Side-chain changes in a minibinder against a PaaI family thioesterase

The target was a PaaI family thioesterase from Pyruvatibacter.

Target sequence: MGTTSHSGASDAGVGDTHWRQRLTDLTGGKALLPPVVHRLSLGALAEWEPGFVRKKWPLDPELLNPEGFLFGGYYGVLADQVGTFGAMTVLSNDEMMRTTSLELDYFRPIGDGPLILEGRVSNKSSSLLHTEVDFILPDSRKAARARVVFALRRLS

Starting binder sequence: SNKFSKSDKKLYKKMKKVSKEMAKELVKRAKDKSPEEIFKDIYAEAYEFVKKNSDSDDPLDQIDFANFFSFILYNEFEKDLKEKEK

Predicted complex (target, then binder):
């Protein structure tokens, strides 16, 4: 809204949620990362703002098939994470979420990096949150698109 | 209508009430532990709390609540860890 980044997670200011505190820590490079980040080569969140996240993924060559292209199933791993980060930009403190569907459209193979992933919130209701994730090649062409949907539950 | 409202509100209120103190204890236990061990500890404490305090018998609810509470605990853990580094 006013700035391109958000202030520290310890503030309890208006619109500052524990979800956004985590996103700020992740982009700040200070967050403790769960082991799955390393095990699945997920990389780091580059930036976020309400309704949008971007991740730069440097392409792990161990995830390529013998023909030099990224496995199709692995796209879903990246999409689920990026969609989750996108959701976190707009969740309230008392909302919890669970991924309920993930759909991928494959346009071009991915054999070179870095890959840019951009997650956007496309719709939020009281029960569902829809995100879209674009997979963008170094030449700016779109390699894939995902739609990731989360079921929401408000606890208060 | 709000079929989970009373039970969910009760659980969330309990989570909020204990999160800071649980996180402080988790920071104390984190000394010399790997990131993997720390995250396992946070999730285990969240899951045990949910098992004890949730009215739901549904395993999916218990997993969802535990994931949610572990996120709250992780944020409080990081706040407390930063305070200790002073």
């Amino acid at each position: 809204m006013g700035t391109t980044s958000h202030s520290g997670a310890s503030d309890a200011g208006v619109g500052d949620t524990h979800w956004r505190q985590r996103l700020t820590d992740l982009t700040g490079g200070k967050a403790l990362l769960p082991p799955v980040v390393h095990r699945l080569s997920l990389g780091a969140l580059a930036e976020w703002e309400p309704g949008f996240v971007r991740k730069k993924w440097p392409l792990d060559p161990e995830l390529l098939n013998p023909e030099g292209f990224l496995f199709g199933g692995y796209y879903g791993v990246l999409a689920d994470q990026v969609g989750t980060f996108g959701a976190m930009t707009v969740l309230s403190n008392d909302e919890m979420m669970r991924t309920t569907s993930l759909e991928l459209d494959y346009f071009r193979p991915i054999g070179d990096g870095p890959l840019i992933l951009e997650g956007r919130v496309s719709n939020k209701s009281s029960s569902l949150l829809h995100t879209e994730v674009d997979f963008i090649l170094p030449d700016s062409r779109k390699a894939a698109r995902a739609r990731v949907v989360f079921a929401l539950r408000r606890l208060s | 209508s709000n079929k989970f409202s009373k039970s969910d509100k009760k659980l969330y209120k309990k989570m909020k009430k204990v999160s800071k103190e649980m996180a402080k204890e988790l920071v104390k236990r984190a000394k010399d532990k790997s990131p993997e061990e720390i995250f396992k500890d946070i999730y285990a404490e969240a899951y045990e709390f949910v098992k004890k305090n949730s009215d739901s018998d549904d395993p999916l609810d218990q997993i969802d609540f535990a994931n949610f509470f572990s996120f709250i605990l992780y944020n409080e853990f990081e706040k407390d860890l930063k305070e200790k580094e002073k």

All structures were predicted, and every binding outcome was computed from their interfaces rather than measured.

(1) The F4N+D64E+K79L variant was predicted to bind about as well as its parent, the starting design, which was retained. Binder E64 kept the salt bridge to target R98 and the packing against M96, suggesting that either acid suited this site. Binder positions 4 and 79 made at most glancing contact, before and after.

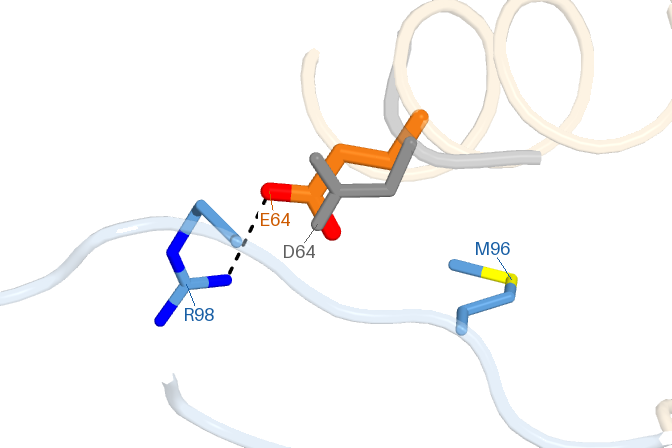
Binder change D64E beside target M96 and R98, with the old side chain gray, the new one orange and target residues blue. Dashes in these pictures mark polar contacts in a single prediction; the description keeps to bonds found in a majority of the models.

(2) For D61I+F71W+E78K, predicted affinity was far below the parent's, and no reliable complex emerged. The changes removed acids that had paired with target R153 and R22, and enlarged a ring that had rested on target W19, R22 and M88. Lost charge pairing or crowding could have been responsible.

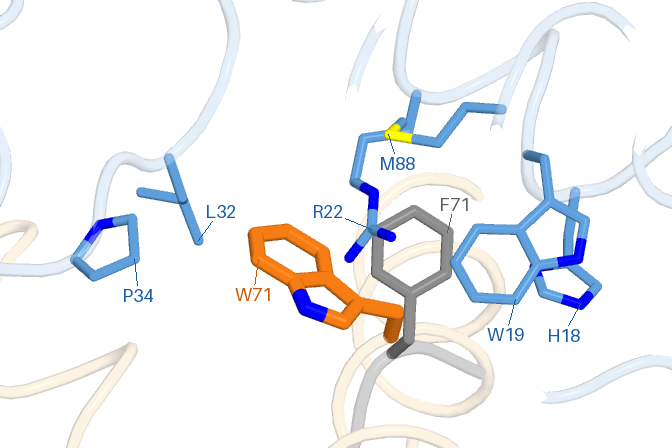
Binder change F71W with target W19, R22 and M88.

(3) With D8F+E36T+F68M, the binder was expected to bind far less readily, and it could not be placed with confidence. In the parent, D8 formed a salt bridge with target R153, E36 touched target P35, and F68 lay against target W19, D94, E95, M96 and L155. Flexible methionine may have been a poor substitute for that broad ring.

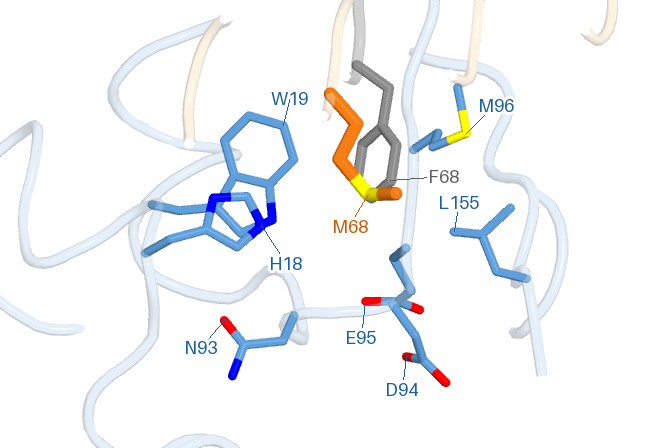
Binder change F68M with target W19, D94, E95, M96 and L155.

(4) S5K+F39W+E78N was a predicted improvement and became the parent. Binder position 5 stayed off the target. W39 kept target L33 and P34 and reached R22, giving up L32 and P35, while binder F77 picked up L32. Replacing E78 sacrificed a salt bridge to target R22 but removed a negative charge near target D25, to which N78 and binder Y74 now hydrogen-bonded. Relief of that repulsion may have helped, although no change was tested alone.

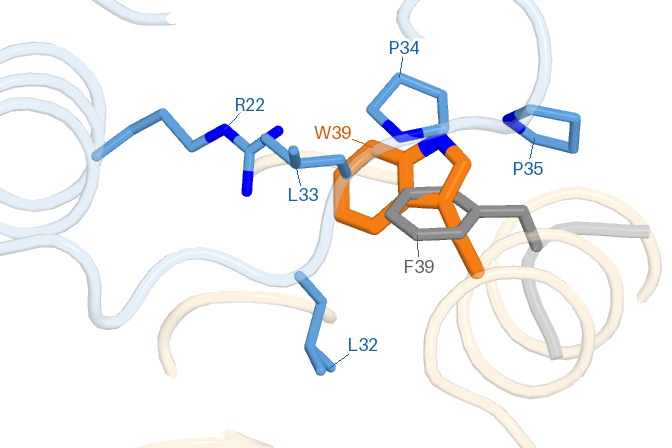
Binder change F39W with target R22, L32, L33, P34 and P35.

(5) The D8Q+I72V+N75D variant was predicted to be far less able to bind. Q8 reduced the salt bridge with target R153 to a hydrogen bond, and binder K9 lost its backbone bond to target L155. V72 still touched target H18, but D75 lacked the asparagine's bond to the H18 backbone. Anchoring had apparently loosened at both sites.

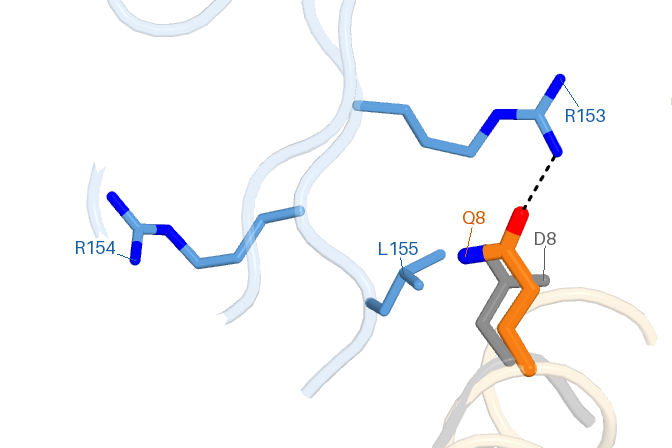
Binder change D8Q with target R153, R154 and L155.

(6) For K9R+F68Y+F71M, computed affinity was lower than the parent's. R9 preserved the backbone bond to target L155. Y68 gained a hydrogen bond to the backbone of target N93 but left H18 and D94, while M71 exchanged target R22 for H18. The added hydroxyl may have shifted a well-seated ring.

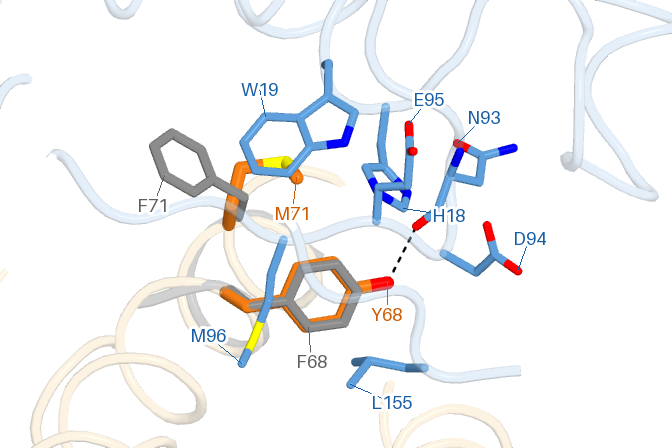
Binder changes F68Y and F71M with target H18, W19, N93, D94, E95, M96 and L155.

(7) Carrying Y12F+N75V, the binder was expected to bind less readily. F12 kept the tyrosine's contacts with target D94, L155 and S156 and added N93. V75 traded the bond to the target H18 backbone for packing against H18, Q21 and R22, and binder K79 gained a hydrogen bond to Q21. These contacts did not account for the decline.

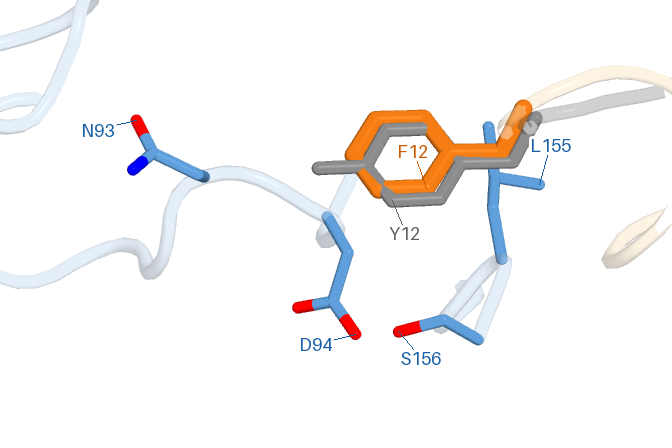
Binder change Y12F with target N93, D94, L155 and S156.

(8) D61N+D64S+F71M was a predicted step back from the parent. N61 held target R153 by only a hydrogen bond, and S64 lost the salt bridge to target R98. M71 kept target R22 but not W19, and binder F68 slipped off target D94 and E95. Neutralizing the acids that faced the arginines plausibly contributed.

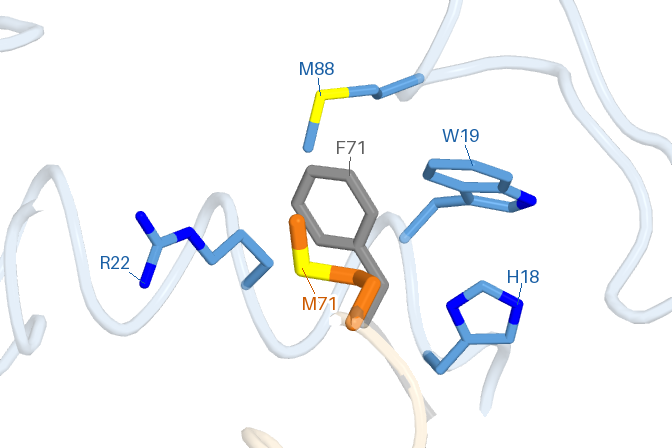
Binder change F71M with target H18, W19, R22 and M88.

(9) The D8S+Y12L+Y74M variant was modelled as less able to bind. S8 bonded to the backbone of target L155 but no longer paired with R153, which binder D64 took up. L12 retained only target L155, and M74 only target L32. The smaller side chains at 8 and 12 probably covered the target's C-terminal end less well.

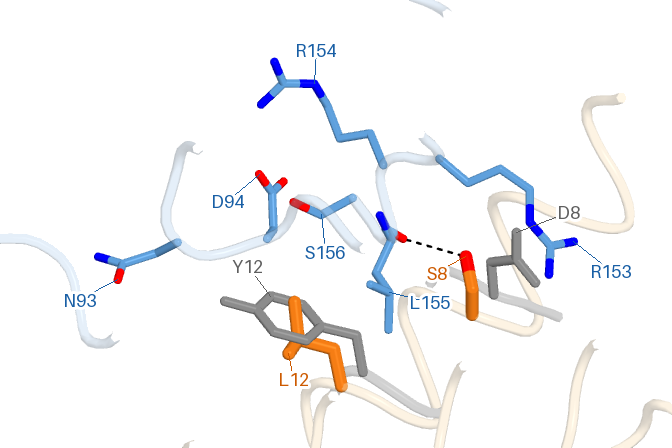
Binder changes Y12L and D8S with target N93, D94, R153, L155 and S156.

(10) For Y12F+S34T, predicted affinity fell far below the parent's. F12 touched the same target residues as the tyrosine, and binder loop position 34 made no lasting contact in either form. Binder D64 stopped packing against target R98, but the contacts left so large a drop unexplained.

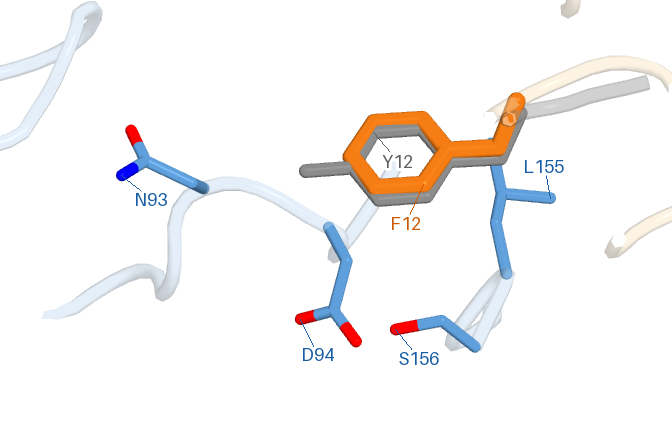
Binder change Y12F with target D94, L155 and S156.

(11) With W39Y+F65L+F71M, the binder was expected to bind less readily. Y39 lay along target L32 to P35 and hydrogen-bonded to R22 and the L32 backbone, while M71 kept target W19 and R22. L65 held target M96 and L155 but lost R153. A ring can lie flat against arginine, and its absence may have outweighed the new bonds.

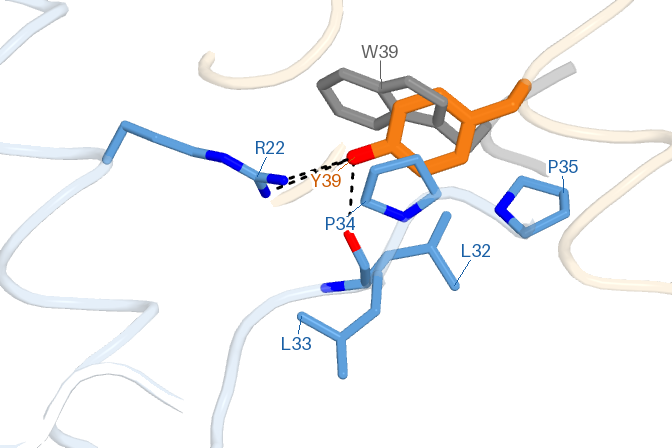
Binder change W39Y with target R22, L32, L33, P34 and P35.

(12) F71M+I72M+N75V was a computed advance and became the parent. M71 added target H18 to W19 and R22, and M72 stayed on H18. V75 gave up the bond to the H18 backbone and packed against H18, Q21 and R22. Binder K79 gained a hydrogen bond to target Q21, while Y74 lost its bond to target D25. Nonpolar side chains may have jointly fitted this target helix better, although F71M and N75V had each appeared in poorer variants.

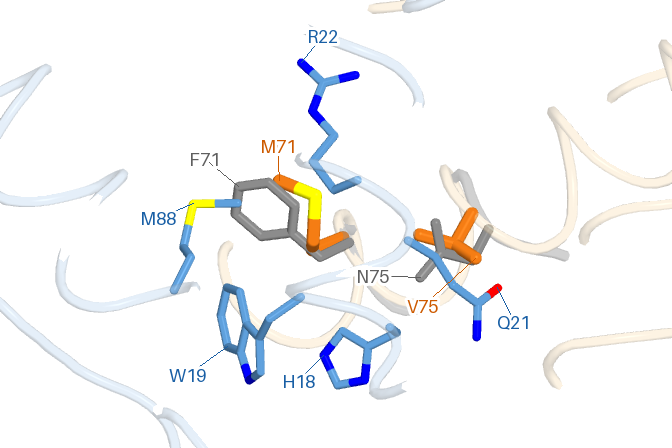
Binder changes N75V and F71M with target H18, W19, Q21 and R22.

(13) The W39V+F68V variant was predicted to be far less able to bind and gave no dependable binding arrangement. In this parent, W39 covered target L32 to P35, and F68 reached target H18, W19, N93 to M96 and L155. Valine was probably too small to replace one or both rings.

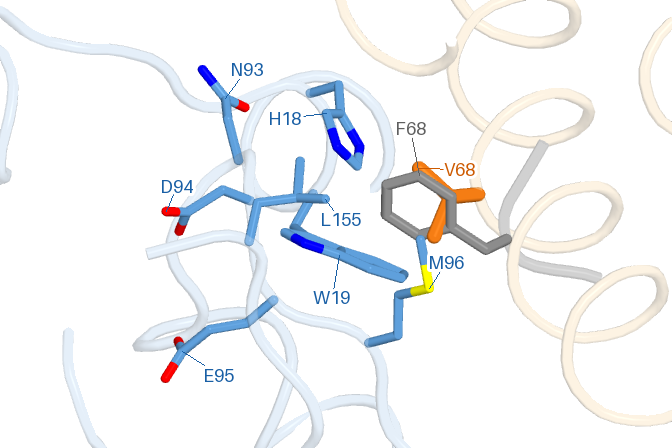
Binder change F68V with target H18, W19, N93, D94, E95, M96 and L155.

(14) For F68M+Y74Q+K79I, computed affinity was far lower than the parent's. M68 kept target W19, M96 and L155 but lost H18 and N93 to E95, consistent with a need for the ring. Q74 exchanged packing on target L32 for a hydrogen bond to R22. I79 could not hydrogen-bond to target Q21, and binder K82 lost its salt bridge to target D25.

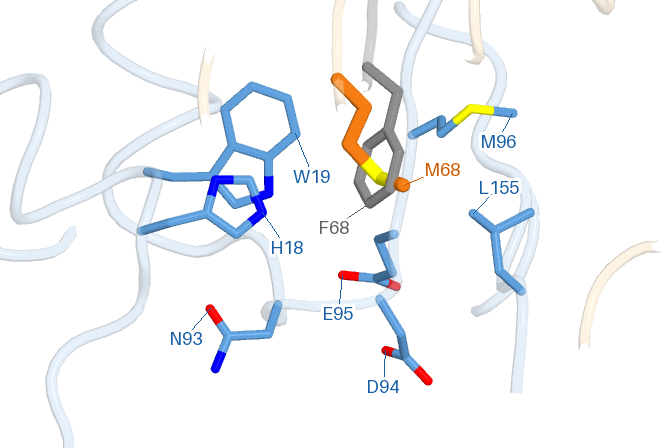
Binder change F68M with target H18, W19, N93, D94, E95, M96 and L155.

(15) Bearing D8G+Y12F+D61Y, the binder was expected to bind far less readily. G8 and Y61 abolished the salt bridges to target R153, F12 lost target S156, and binder W39 withdrew from target L32 and L33. Leaving R153 without these acids was a likely cost, and glycine may also have destabilized the binder's first helix.

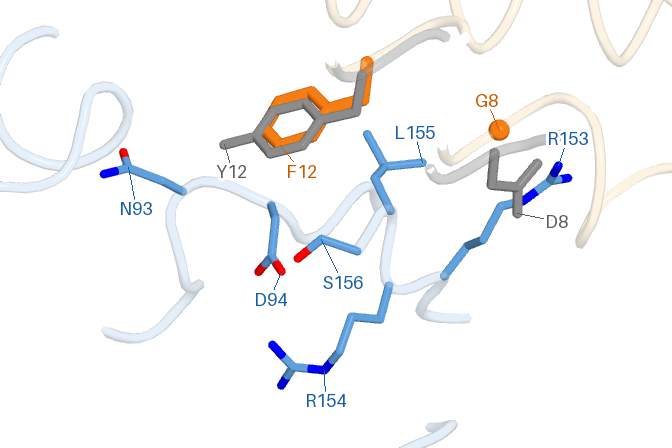
Binder changes Y12F and D8G with target D94, R153, L155 and S156.

(16) D64G+Y74F+V75I was a large predicted regression. G64 lost target R98 and only grazed M96, whereas F74 kept the contact with target L32. I75 stayed on target Q21 and R22 but left H18, and binder K79 lost its bond to Q21. The missing salt bridge and a glycine within the binder's third helix were plausible causes.

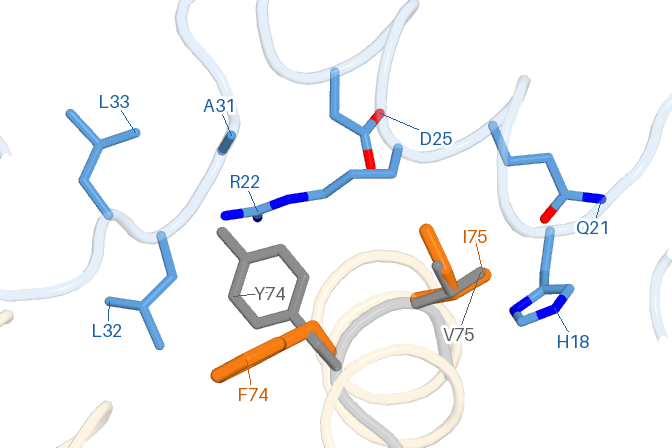
Binder changes V75I and Y74F with target H18, Q21, R22 and L32.

(17) The F4Q+Y74V variant was predicted to be better able to bind and was kept. Q4 packed against target R153, where the phenylalanine had made no stable contact, and V74 touched target R22 instead of L32. Binder Y12 gained a hydrogen bond to the backbone of target N93, while binder D64 and F68 lost some packing on target R98 and N93, respectively. Closer coverage of the arginines by Q4 and V74 may have helped, but their contributions were not separated.

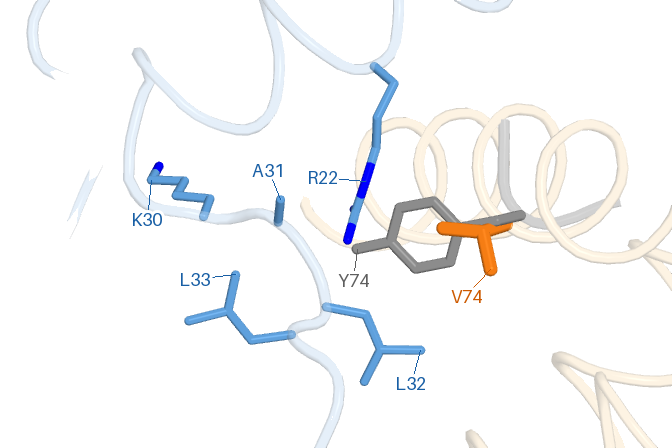
Binder change Y74V with target R22 and L32.

The best design carried F4Q+S5K+F39W+F71M+I72M+Y74V+N75V+E78N. It had a confidently modelled interface and was predicted to bind far better than the starting design.

Final binder sequence: SNKQKKSDKKLYKKMKKVSKEMAKELVKRAKDKSPEEIWKDIYAEAYEFVKKNSDSDDPLDQIDFANFFSMMLVVEFNKDLKEKEK

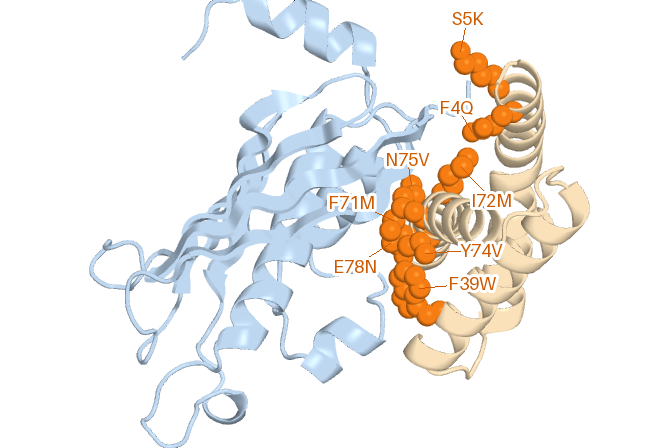
The final complex, with the target pale blue, the binder pale orange and side chains that differ from the start shown as orange spheres.

Because changes were always made in groups, the preferences at individual positions remained inferences. The predictions favored an aromatic core, with binder F68 spanning target H18, W19, E95, M96 and L155, and binder F65 against target M96, R153 and L155. They also favored binder Y12 beside target N93, D94 and the C-terminal end, and binder W39 over target L32 to P35. Around this core, they favored acids at binder positions 8 and 61 for target R153, and aspartate or glutamate at 64 for target R98.

Along the target helix bearing H18 to R22, the predictions favored methionines at binder positions 71 and 72 together with valines at 74 and 75. Beyond these, they favored neutral N78 and basic K82 facing target D25, with K79 hydrogen-bonding to target Q21. They disfavored variants that neutralized the acids at 8, 61 or 64, replaced F65, F68, Y12 or W39, even with another aromatic, or put glycine in a binder helix.